# Reshaping a minibinder against a lipocalin-like domain

The target was a lipocalin-like domain-containing protein from Bacteroidota. Its binding site lay mostly on β-strands, where hydrophobic and aromatic side chains sat among charged and polar ones. The binder was a helical protein of 94 residues.

Target sequence: MTDSIKERLIGTWRLVSWKYRDAEGNEVDYFGKNAEGILMYDAYGNMNAQLMRANRTAFVSNDINGGTPQETKVAFDSYIAYFGKYEEVRPSEIVHKVRGSLFPNWFENNQLRYATLSENQLMLSTPPVPVDGVEIVFHITWRRVTD

Starting binder: QKKKKLTDAEREELLELIRALEDDDAFSDDDDLEERIEAHAEAAKLLRRMSPSEVKDFFRKNKFDRDVIEYFGSDLQAGFGGDRRAFNDLKNAF

Structure prediction before any mutation:
């Protein structure tokens, strides 16, 4: 008997860690040890995810359109944000059906996540994805927000 | 433009990988996640070498359904050069 996890996914989750293993087998914190993030799944099949580096540098200008090319590049490189639908296509295997994303290449892109769910934590693992010209596997651990 | 046809052996390997990924019991209980990620990676390498028509024919011949197509969604789109219309057309054929 194989149990669906969809109903237990529903809620709000805060980022605990975002890790991968480098070519030498070392665990590395993507976006650093103090990365922040929020993940939401709702009962209507919607999801929203945001993840960012800590200590992002403010632009010098306070005009929303006033960032320099360098400032905007750094800001873009330090934040992941996307939303869309989700579907459990097999027990504990979730597809994020991306509708909107800061990284424009993810528009209408289906992204598989392997879910490992415990009482208080959800780990979402990716298949290999291209980062800096190599294929890496992310393990993104979330904790449920209860208050 | 692409000259990366799969050999018969590679097509058989791809079939075995996808069937293992569909089977809850194909991998060891102790290392199931790692083995699934590795199997996915190997299947994705082969799928990325196939054109949309080759994927469609392969999936129909082996009676795979839309859920398998969605399972490999990002890999198929990457193999199609980011062509979302080709991916959507493939998905809608099933």
């Amino acid at each position: 008997m194989t149990d669906s996890i969809k109903e237990r996914l529903i809620g709000t989750w805060r980022l605990v860690s975002w890790k991968y293993r480098d070519a030498e087998g070392n665990e590395v914190d993507y976006f650093g040890k103090n990365a922040e993030g929020i993940l939401m799944y709702d009962a209507y099949g919607n999801m929203n995810a945001q993840l960012m580096r800590a200590n992002r540098t403010a632009f010098v200008s306070n005009d929303i359109n006033g960032g320099t090319p360098q400032e905007t590049k750094v800001a873009f490189d330090s934040y992941i944000a996307y939303f869309g639908k989700y579907e459990e296509v097999r027990p504990s295997e979730i597809v994020h059906k991306v509708r909107g994303s800061l990284f424009p290449n993810w528009f209408e892109n289906n992204q598989l996540r392997y879910a490992t769910l415990s009482e208080n934590q959800l780990m979402l693992s990716t298949p290999p994805v291209p980062v800096d010209g190599v294929e890496i596997v992310f393990h993104i651990t979330w904790r449920r927000v209860t208050d | 433009q692409k000259k990366k046809k799969l050999t018969d052996a590679e097509r058989e390997e791809l079939l075995e990988l996808i069937r293992a990924l569909e089977d809850d019991d194909a991998f060891s209980d102790d290392d199931d996640l790692e083995e699934r990620i590795e199997a996915h990676a190997e299947a994705a390498k082969l799928l990325r070498r196939m054109s949309p028509s080759e994927v469609k024919d392969f999936f129909r011949k082996n009676k795979f359904d839309r859920d398998v197509i969605e399972y490999f969604g990002s890999d198929l789109q990457a193999g199609f050069g980011g062509d979302r219309r080709a991916f959507n057309d493939l998905k809608n054929a099933f």

All structures, and all verdicts on whether a change helped, hurt or preserved binding, came from computation rather than measurement.

At the start, the end of the binder's helix 1 and the following loop held target R90. Helix 2 lay against target Y114, P127, P128 and V137, helix 4 ran past target K97, N110 and L112, and helix 5 reached target F107 and E108. Each candidate introduced binder changes into the working design, the best found up to that point.

## 1. A41G/R84K

Binder A41, in helix 2, packed against target P128, while R84, in helix 5, rested on target F107 and formed a salt bridge with E108. The pair was predicted to boost binding greatly and gave the new working design. G41 only grazed P128, and K84 packed on F107 and E108 without the bridge. Fewer contacts hardly explain a gain, though glycine may have let helix 2 settle more comfortably.

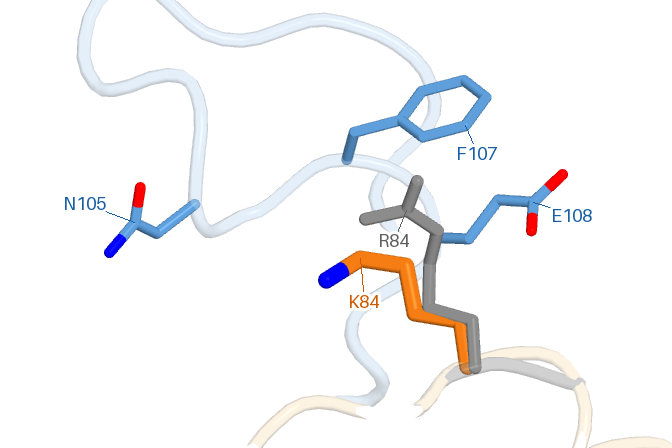
R84K beside target N105, F107 and E108, with the old side chain gray, the new one orange and target residues blue. The close-ups each come from a single predicted structure, whose polar contacts are dashed; a bond that most other predictions lack is treated as absent in the text.

## 2. H40Q/R48Q/Y71F/K84R

Binder H40 and Y71 both hydrogen-bonded to target Y114, R48 paired with target E135, and K84 lay on target F107 and E108. Predicted binding diminished sharply. R84 regained its bridge and Q40 and F71 still packed, but both bonds to Y114 vanished and Q48 had no steady partner. Those polar losses probably outweighed the recovery.

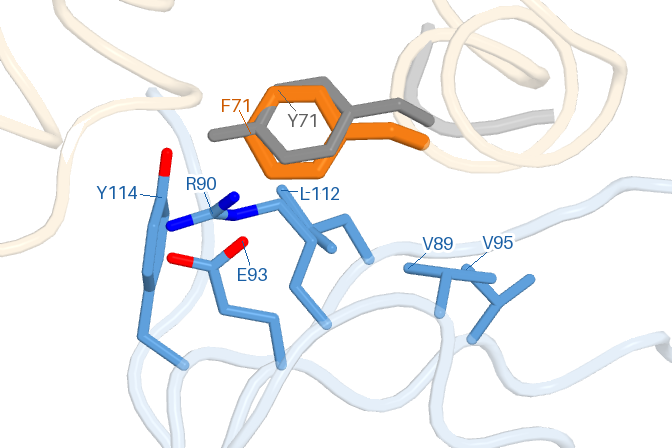
Y71F among target V89, R90, E93, V95, L112 and Y114.

## 3. E22Y/G73V

Binder E22 bonded to target R90 through its backbone, and G73, in helix 4, just brushed target N110. The changes were predicted to destabilize the complex severely, and no reliable binding pose emerged. Valine may have needed room that glycine had left free, although the tyrosine could also have been responsible.

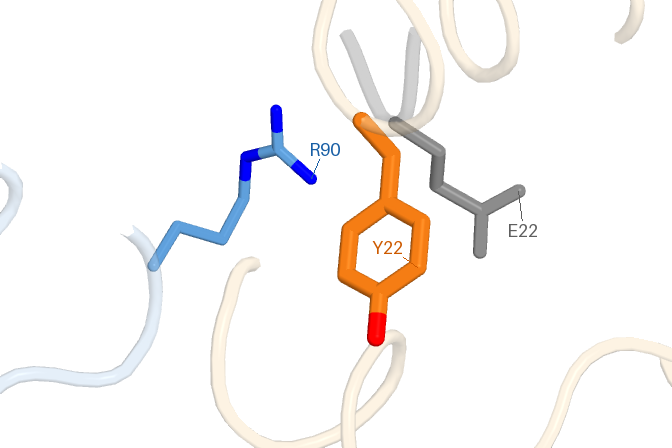
E22Y next to target R90.

## 4. H40N/E70G

Binder H40 sat on target P127 and bonded to Y114, while E70 bonded to target N110. A steep fall in binding was predicted, with the binder's placement left uncertain. Asparagine has less reach than histidine, and glycine both removes a side chain and tends to loosen a helix, so either could have contributed.

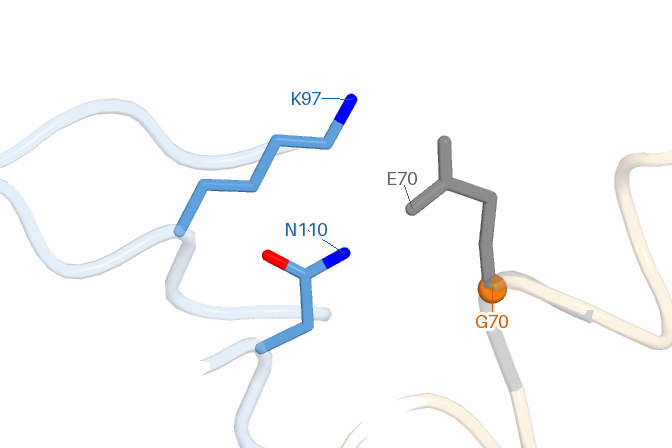
E70G, overlaid on the earlier design's pose, near target K97 and N110.

## 5. D29E/F87Y/K91E

Binder F87, in helix 5, packed on target N110, whereas neither D29, in a loop, nor K91 had a lasting contact. This set was predicted to stabilize the complex and was carried forward. Y87 and E91 both hydrogen-bonded to N110, and E29 stayed free. Although binder E70 lost its bond to N110 and Q77 its bond to the target E108 backbone, the new polar groups plausibly suited the asparagine's amide.

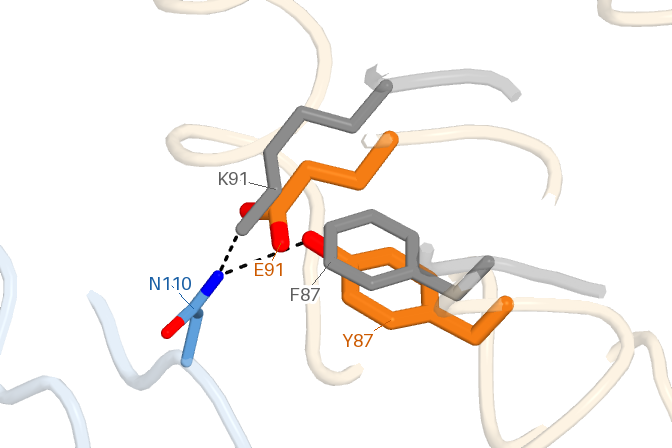
F87Y and K91E around target N110.

## 6. L33F/D67E/E70V/K84R

Binder L33 packed on target Y114, D67 and E70 sat near the like-charged target E87, and E70 bridged to target K97. K84 bonded to the backbone of target N105 and F107. Binding was predicted to stay about level, so the working design was retained. F33 and E67 behaved like their predecessors, and R84 kept the F107 bond. V70 packed on target V95 and N110, perhaps offsetting the lost bridge while relieving some repulsion.

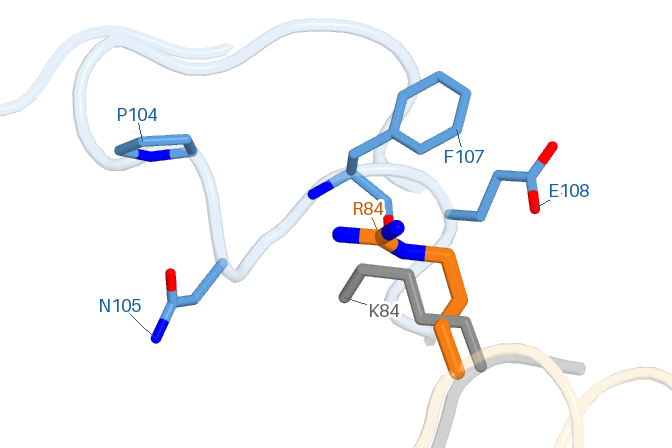
K84R beside target P104, N105, F107 and E108.

## 7. H40M/S74T

Binder H40 touched target Y114 and P127, and S74 shared a backbone-to-backbone hydrogen bond with target N110. The two changes were predicted to diminish binding greatly. M40 packed on target L112 and P127 but lost the Y114 bond, while T74 added bonds to target N109 and N110. The contacts explain little here; possibly histidine's flat ring fitted better, or threonine's branch strained helix 4.

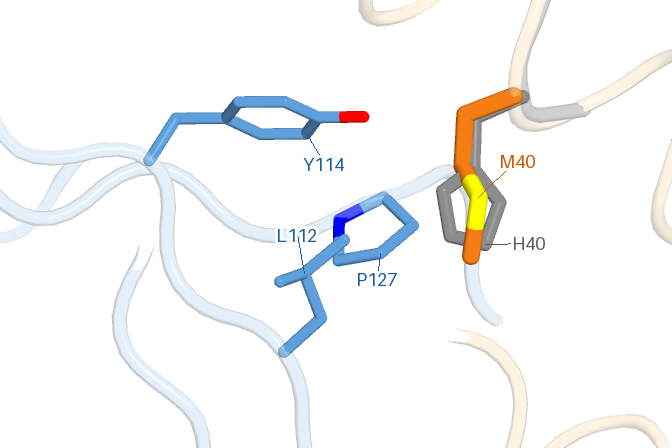
H40M with target L112, Y114 and P127.

## 8. R36Y/R48G/N88D/E91L

Binder R36 lay near the like-charged target R90, while R48, N88 and E91 made polar contacts with target E135, E108 and N110, respectively. The complex was predicted to be far less stable, and its geometry could not be trusted. Giving up three polar partnerships may have cost more than any relief near R90.

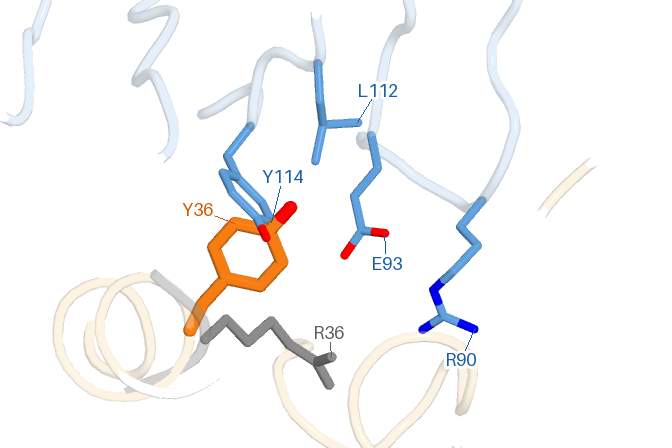
R36Y, overlaid on the earlier design's pose, near target R90, E93, L112 and Y114.

## 9. I37V/Y71R/K84M/E91Q

Binder I37 nestled against target Y114, P128 and V137. Y71 bonded to target Y114, K84 to the target backbone, and E91 to target N110. Together the changes were predicted to diminish binding. V37 kept the same neighbors and R71 bridged to target E93, but M84 lost the backbone bonds, Q91 scarcely reached N110, and binder N88 released target E108. A weaker hold by helix 5 was the likeliest cost.

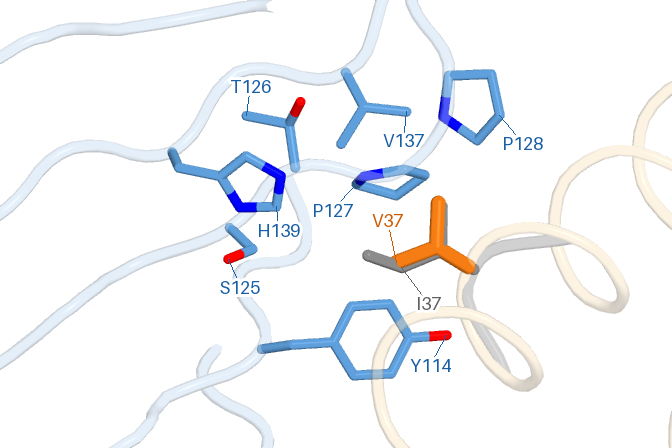
I37V against target Y114, P127, P128 and V137.

## 10. K56L/E70D

Binder K56, in helix 3, had no regular partner, and E70 bridged to target K97. No appreciable shift in binding was predicted, and neither change was kept. L56 stayed out of contact, while D70 preserved the bridge and bonded to target N110. Binder Q77 regained its bond to target E108 as E91 let go of N110, apparently an even exchange.

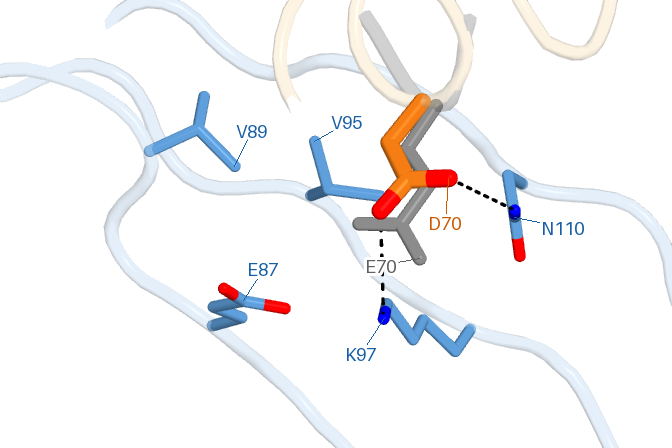
E70D among target E87, V89, V95, K97 and N110.

## 11. K45N/N88D

Binder K45 lightly touched target E135, and N88 hydrogen-bonded to target E108. The pair was predicted to destabilize the complex. N45 made no stable contact, and D88 set a negative charge beside E108. Replacing a hydrogen-bond donor with a repelling carboxylate probably hurt, as may removing a positive charge near E135.

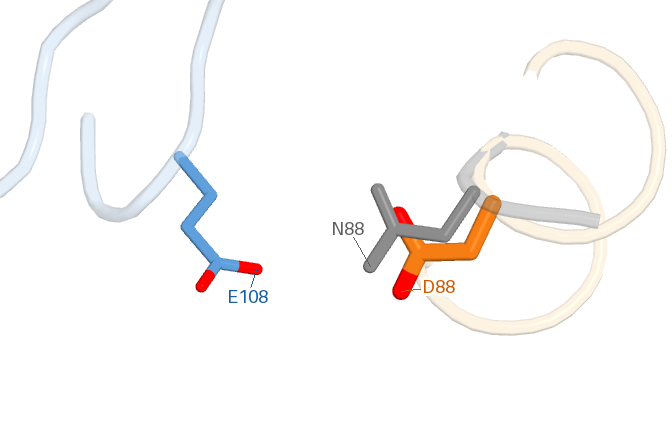
N88D facing target E108.

## 12. E22N/E70D/Y71K/A78I

Binder E22 held target R90 through its backbone, E70 paired with target K97, Y71 touched target L112 and Y114, and A78 had no steady contact. This combination was predicted to boost binding and became the working design.

N22 kept the backbone bond, and D70 kept its bridge while also contacting target V95 and N110. K71 lay across target V89 and L112 and bridged to E93, despite nearby R90, and I78 reached target P130. The new bridge and packing seem to have outweighed the loss of the Y114 hydrogen bonds from binder positions 40 and 71, though no change was tested alone.

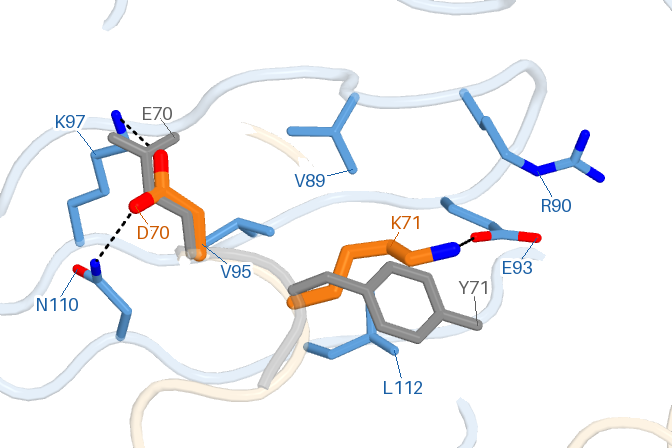
Y71K and E70D among target V89, R90, E93, V95, K97, N110 and L112.

## 13. G73V/Q77R/K84Y

Binder G73 skimmed target N109 and N110, Q77 bonded to N109 and the E108 backbone, and K84 bonded to the backbone of target N105 and F107. Predicted binding dropped drastically, with no convincing pose. Both candidates carrying G73V had now ended this way, suggesting little room there, although two polar anchors were also replaced.

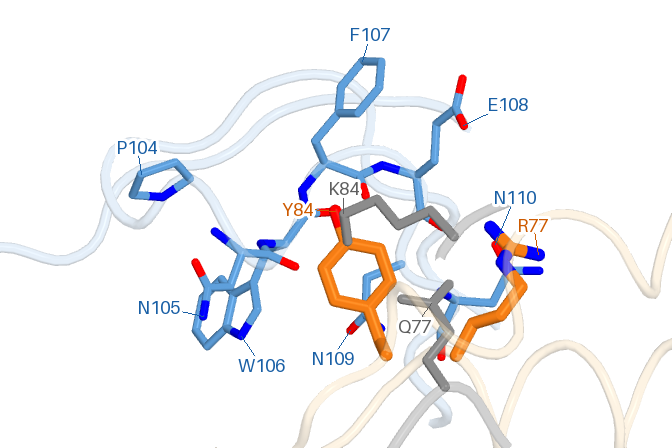
K84Y and Q77R, overlaid on the earlier design's pose, along target residues P104 to N110.

## 14. L33I/R36E/R48K/K84R

Binder L33 and R36 packed on target Y114, R48 bridged to target E135, and K84 gripped the target backbone. The changes were predicted to destabilize the complex heavily, leaving its arrangement unresolved. Since K84R had been tolerated in candidate 6, suspicion fell on helix 2, where branching, charge and reach all changed.

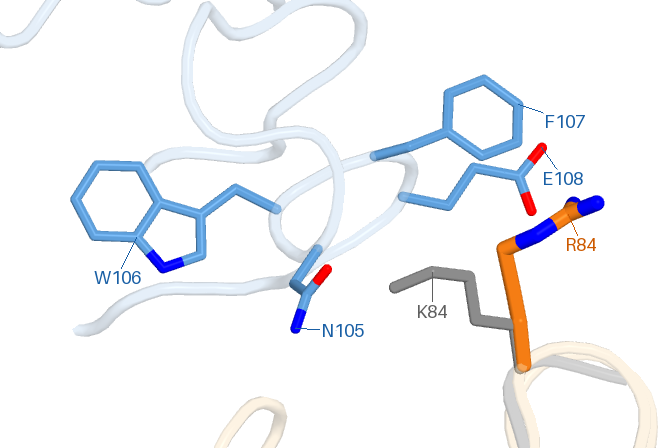
K84R, overlaid on the earlier design's pose, beside target N105, W106, F107 and E108.

## 15. D70I/K71Y

Binder D70 and K71 formed salt bridges with target K97 and E93, respectively. A large loss of binding was predicted. I70 packed on target V95 and N110, and Y71 and binder H40 bonded to target Y114 again, but both bridges disappeared. That loss may have mattered, as may fitting two bulky side chains together.

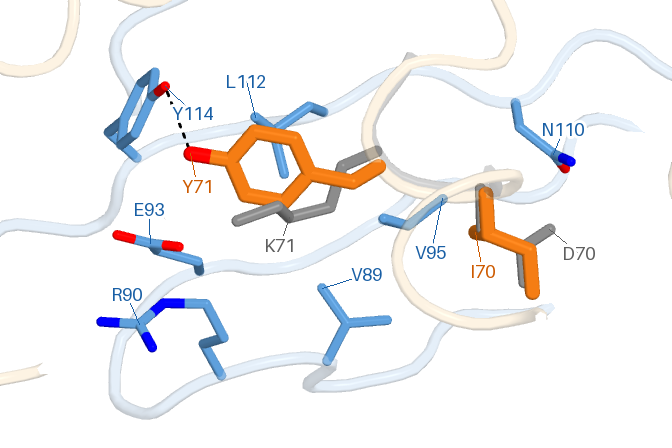
K71Y and D70I among target V89, E93, V95, N110, L112 and Y114.

## 16. D70V/K71G/Q77L

Binder D70 and K71 again began paired with target K97 and E93, and Q77 bonded to target E108 and N109. Binding was predicted to be essentially preserved, and the working design stood. V70 packed on target V89 and V95, G71 and L77 made only glancing contacts, and binder R66 found a bridge to target E87, perhaps compensating. The original bridges therefore looked dispensable, pointing toward bulk as a problem in candidate 15.

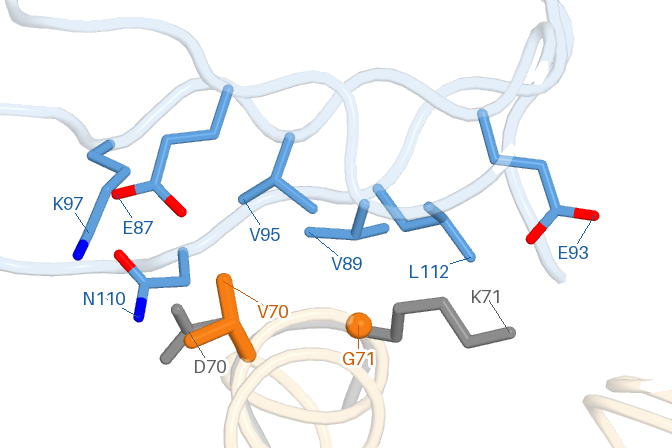
D70V and K71G near target E87, V89, E93, V95, K97, N110 and L112.

## 17. K71L/S74T

Binder K71 packed on target V89 and L112 and paired with E93, while S74 bonded to target N109 and N110. These changes were predicted to diminish binding. L71 kept the packing, binder R36 took over E93, and T74 matched serine's bonds. The contacts gave no clear cause, but threonine had now accompanied two declines, perhaps because it suits a helix poorly.

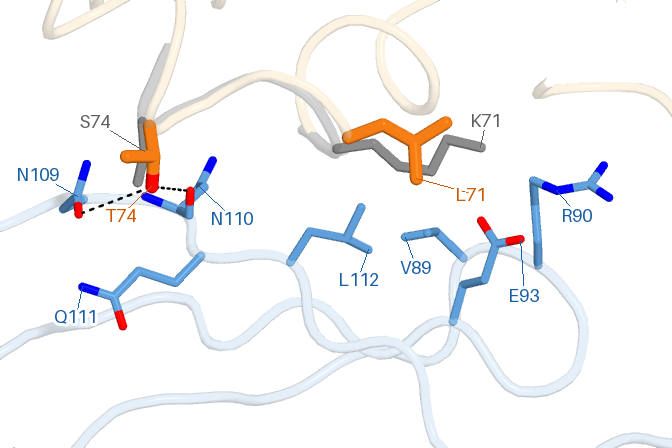
K71L and S74T near target V89, R90, E93, N109, N110 and L112.

## 18. L33A/I37L

Binder L33 and I37 both packed on target Y114, with I37 also meeting P128 and V137. The pair was predicted to destabilize the complex greatly, and the binder could not be placed with confidence. Shrinking one side chain and reshaping its neighbor probably spoiled the fit against this hydrophobic patch.

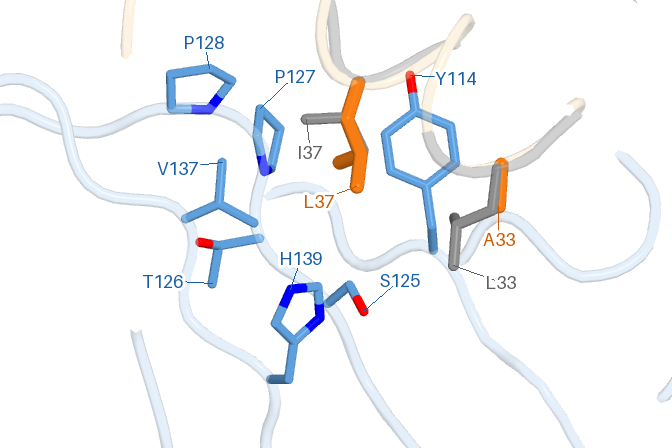
I37L and L33A, overlaid on the earlier design's pose, near target Y114, P127, P128 and V137.

## The final design

Candidate 12 was the best overall, carrying E22N/D29E/A41G/E70D/Y71K/A78I/R84K/F87Y/K91E. It was predicted to bind far more strongly than the starting design, with a confidently modelled interface.

Final binder: QKKKKLTDAEREELLELIRALNDDDAFSEDDDLEERIEAHGEAAKLLRRMSPSEVKDFFRKNKFDRDVIDKFGSDLQIGFGGDKRAYNDLENAF

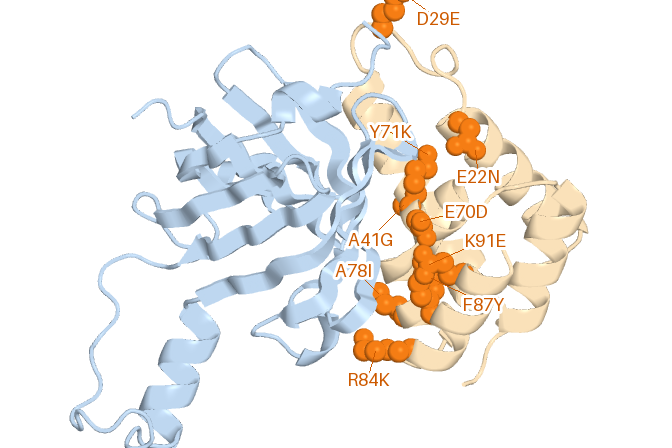
The whole final complex, with the target pale blue, the binder pale orange and side chains that differ from the start as orange spheres.

## What the target wants

Because changes always came in groups, individual preferences remain inferences. On helix 2, the predictions favored a sizeable hydrophobic residue at binder position 33, leucine or phenylalanine, and I37 against target Y114, P128 and V137. They also favored H40 on target P127, a small residue at 41, and R48 reaching target E135. Every candidate replacing H40 or R48 fared much worse.

On helix 4, the predictions favored keeping binder G73 and S74 small beside target N109 and N110, with hydrophobic I78 reaching target P130. D70 and K71 complemented target K97 and E93, although a compact valine and glycine were tolerated in one combination.

Elsewhere, the favored design held target R90 with the backbone of binder residues 21 and 22 and the charge of D24. Helix 5 offered a long basic residue at 84 for the target backbone around F107, a neutral donor at 88 for target E108, and hydrogen-bonding Y87 and E91 for target N110. The predictions argued against an acid at binder position 88, branched side chains at 73 or 74, paired bulky residues at 70 and 71, and stripping the packing from target Y114.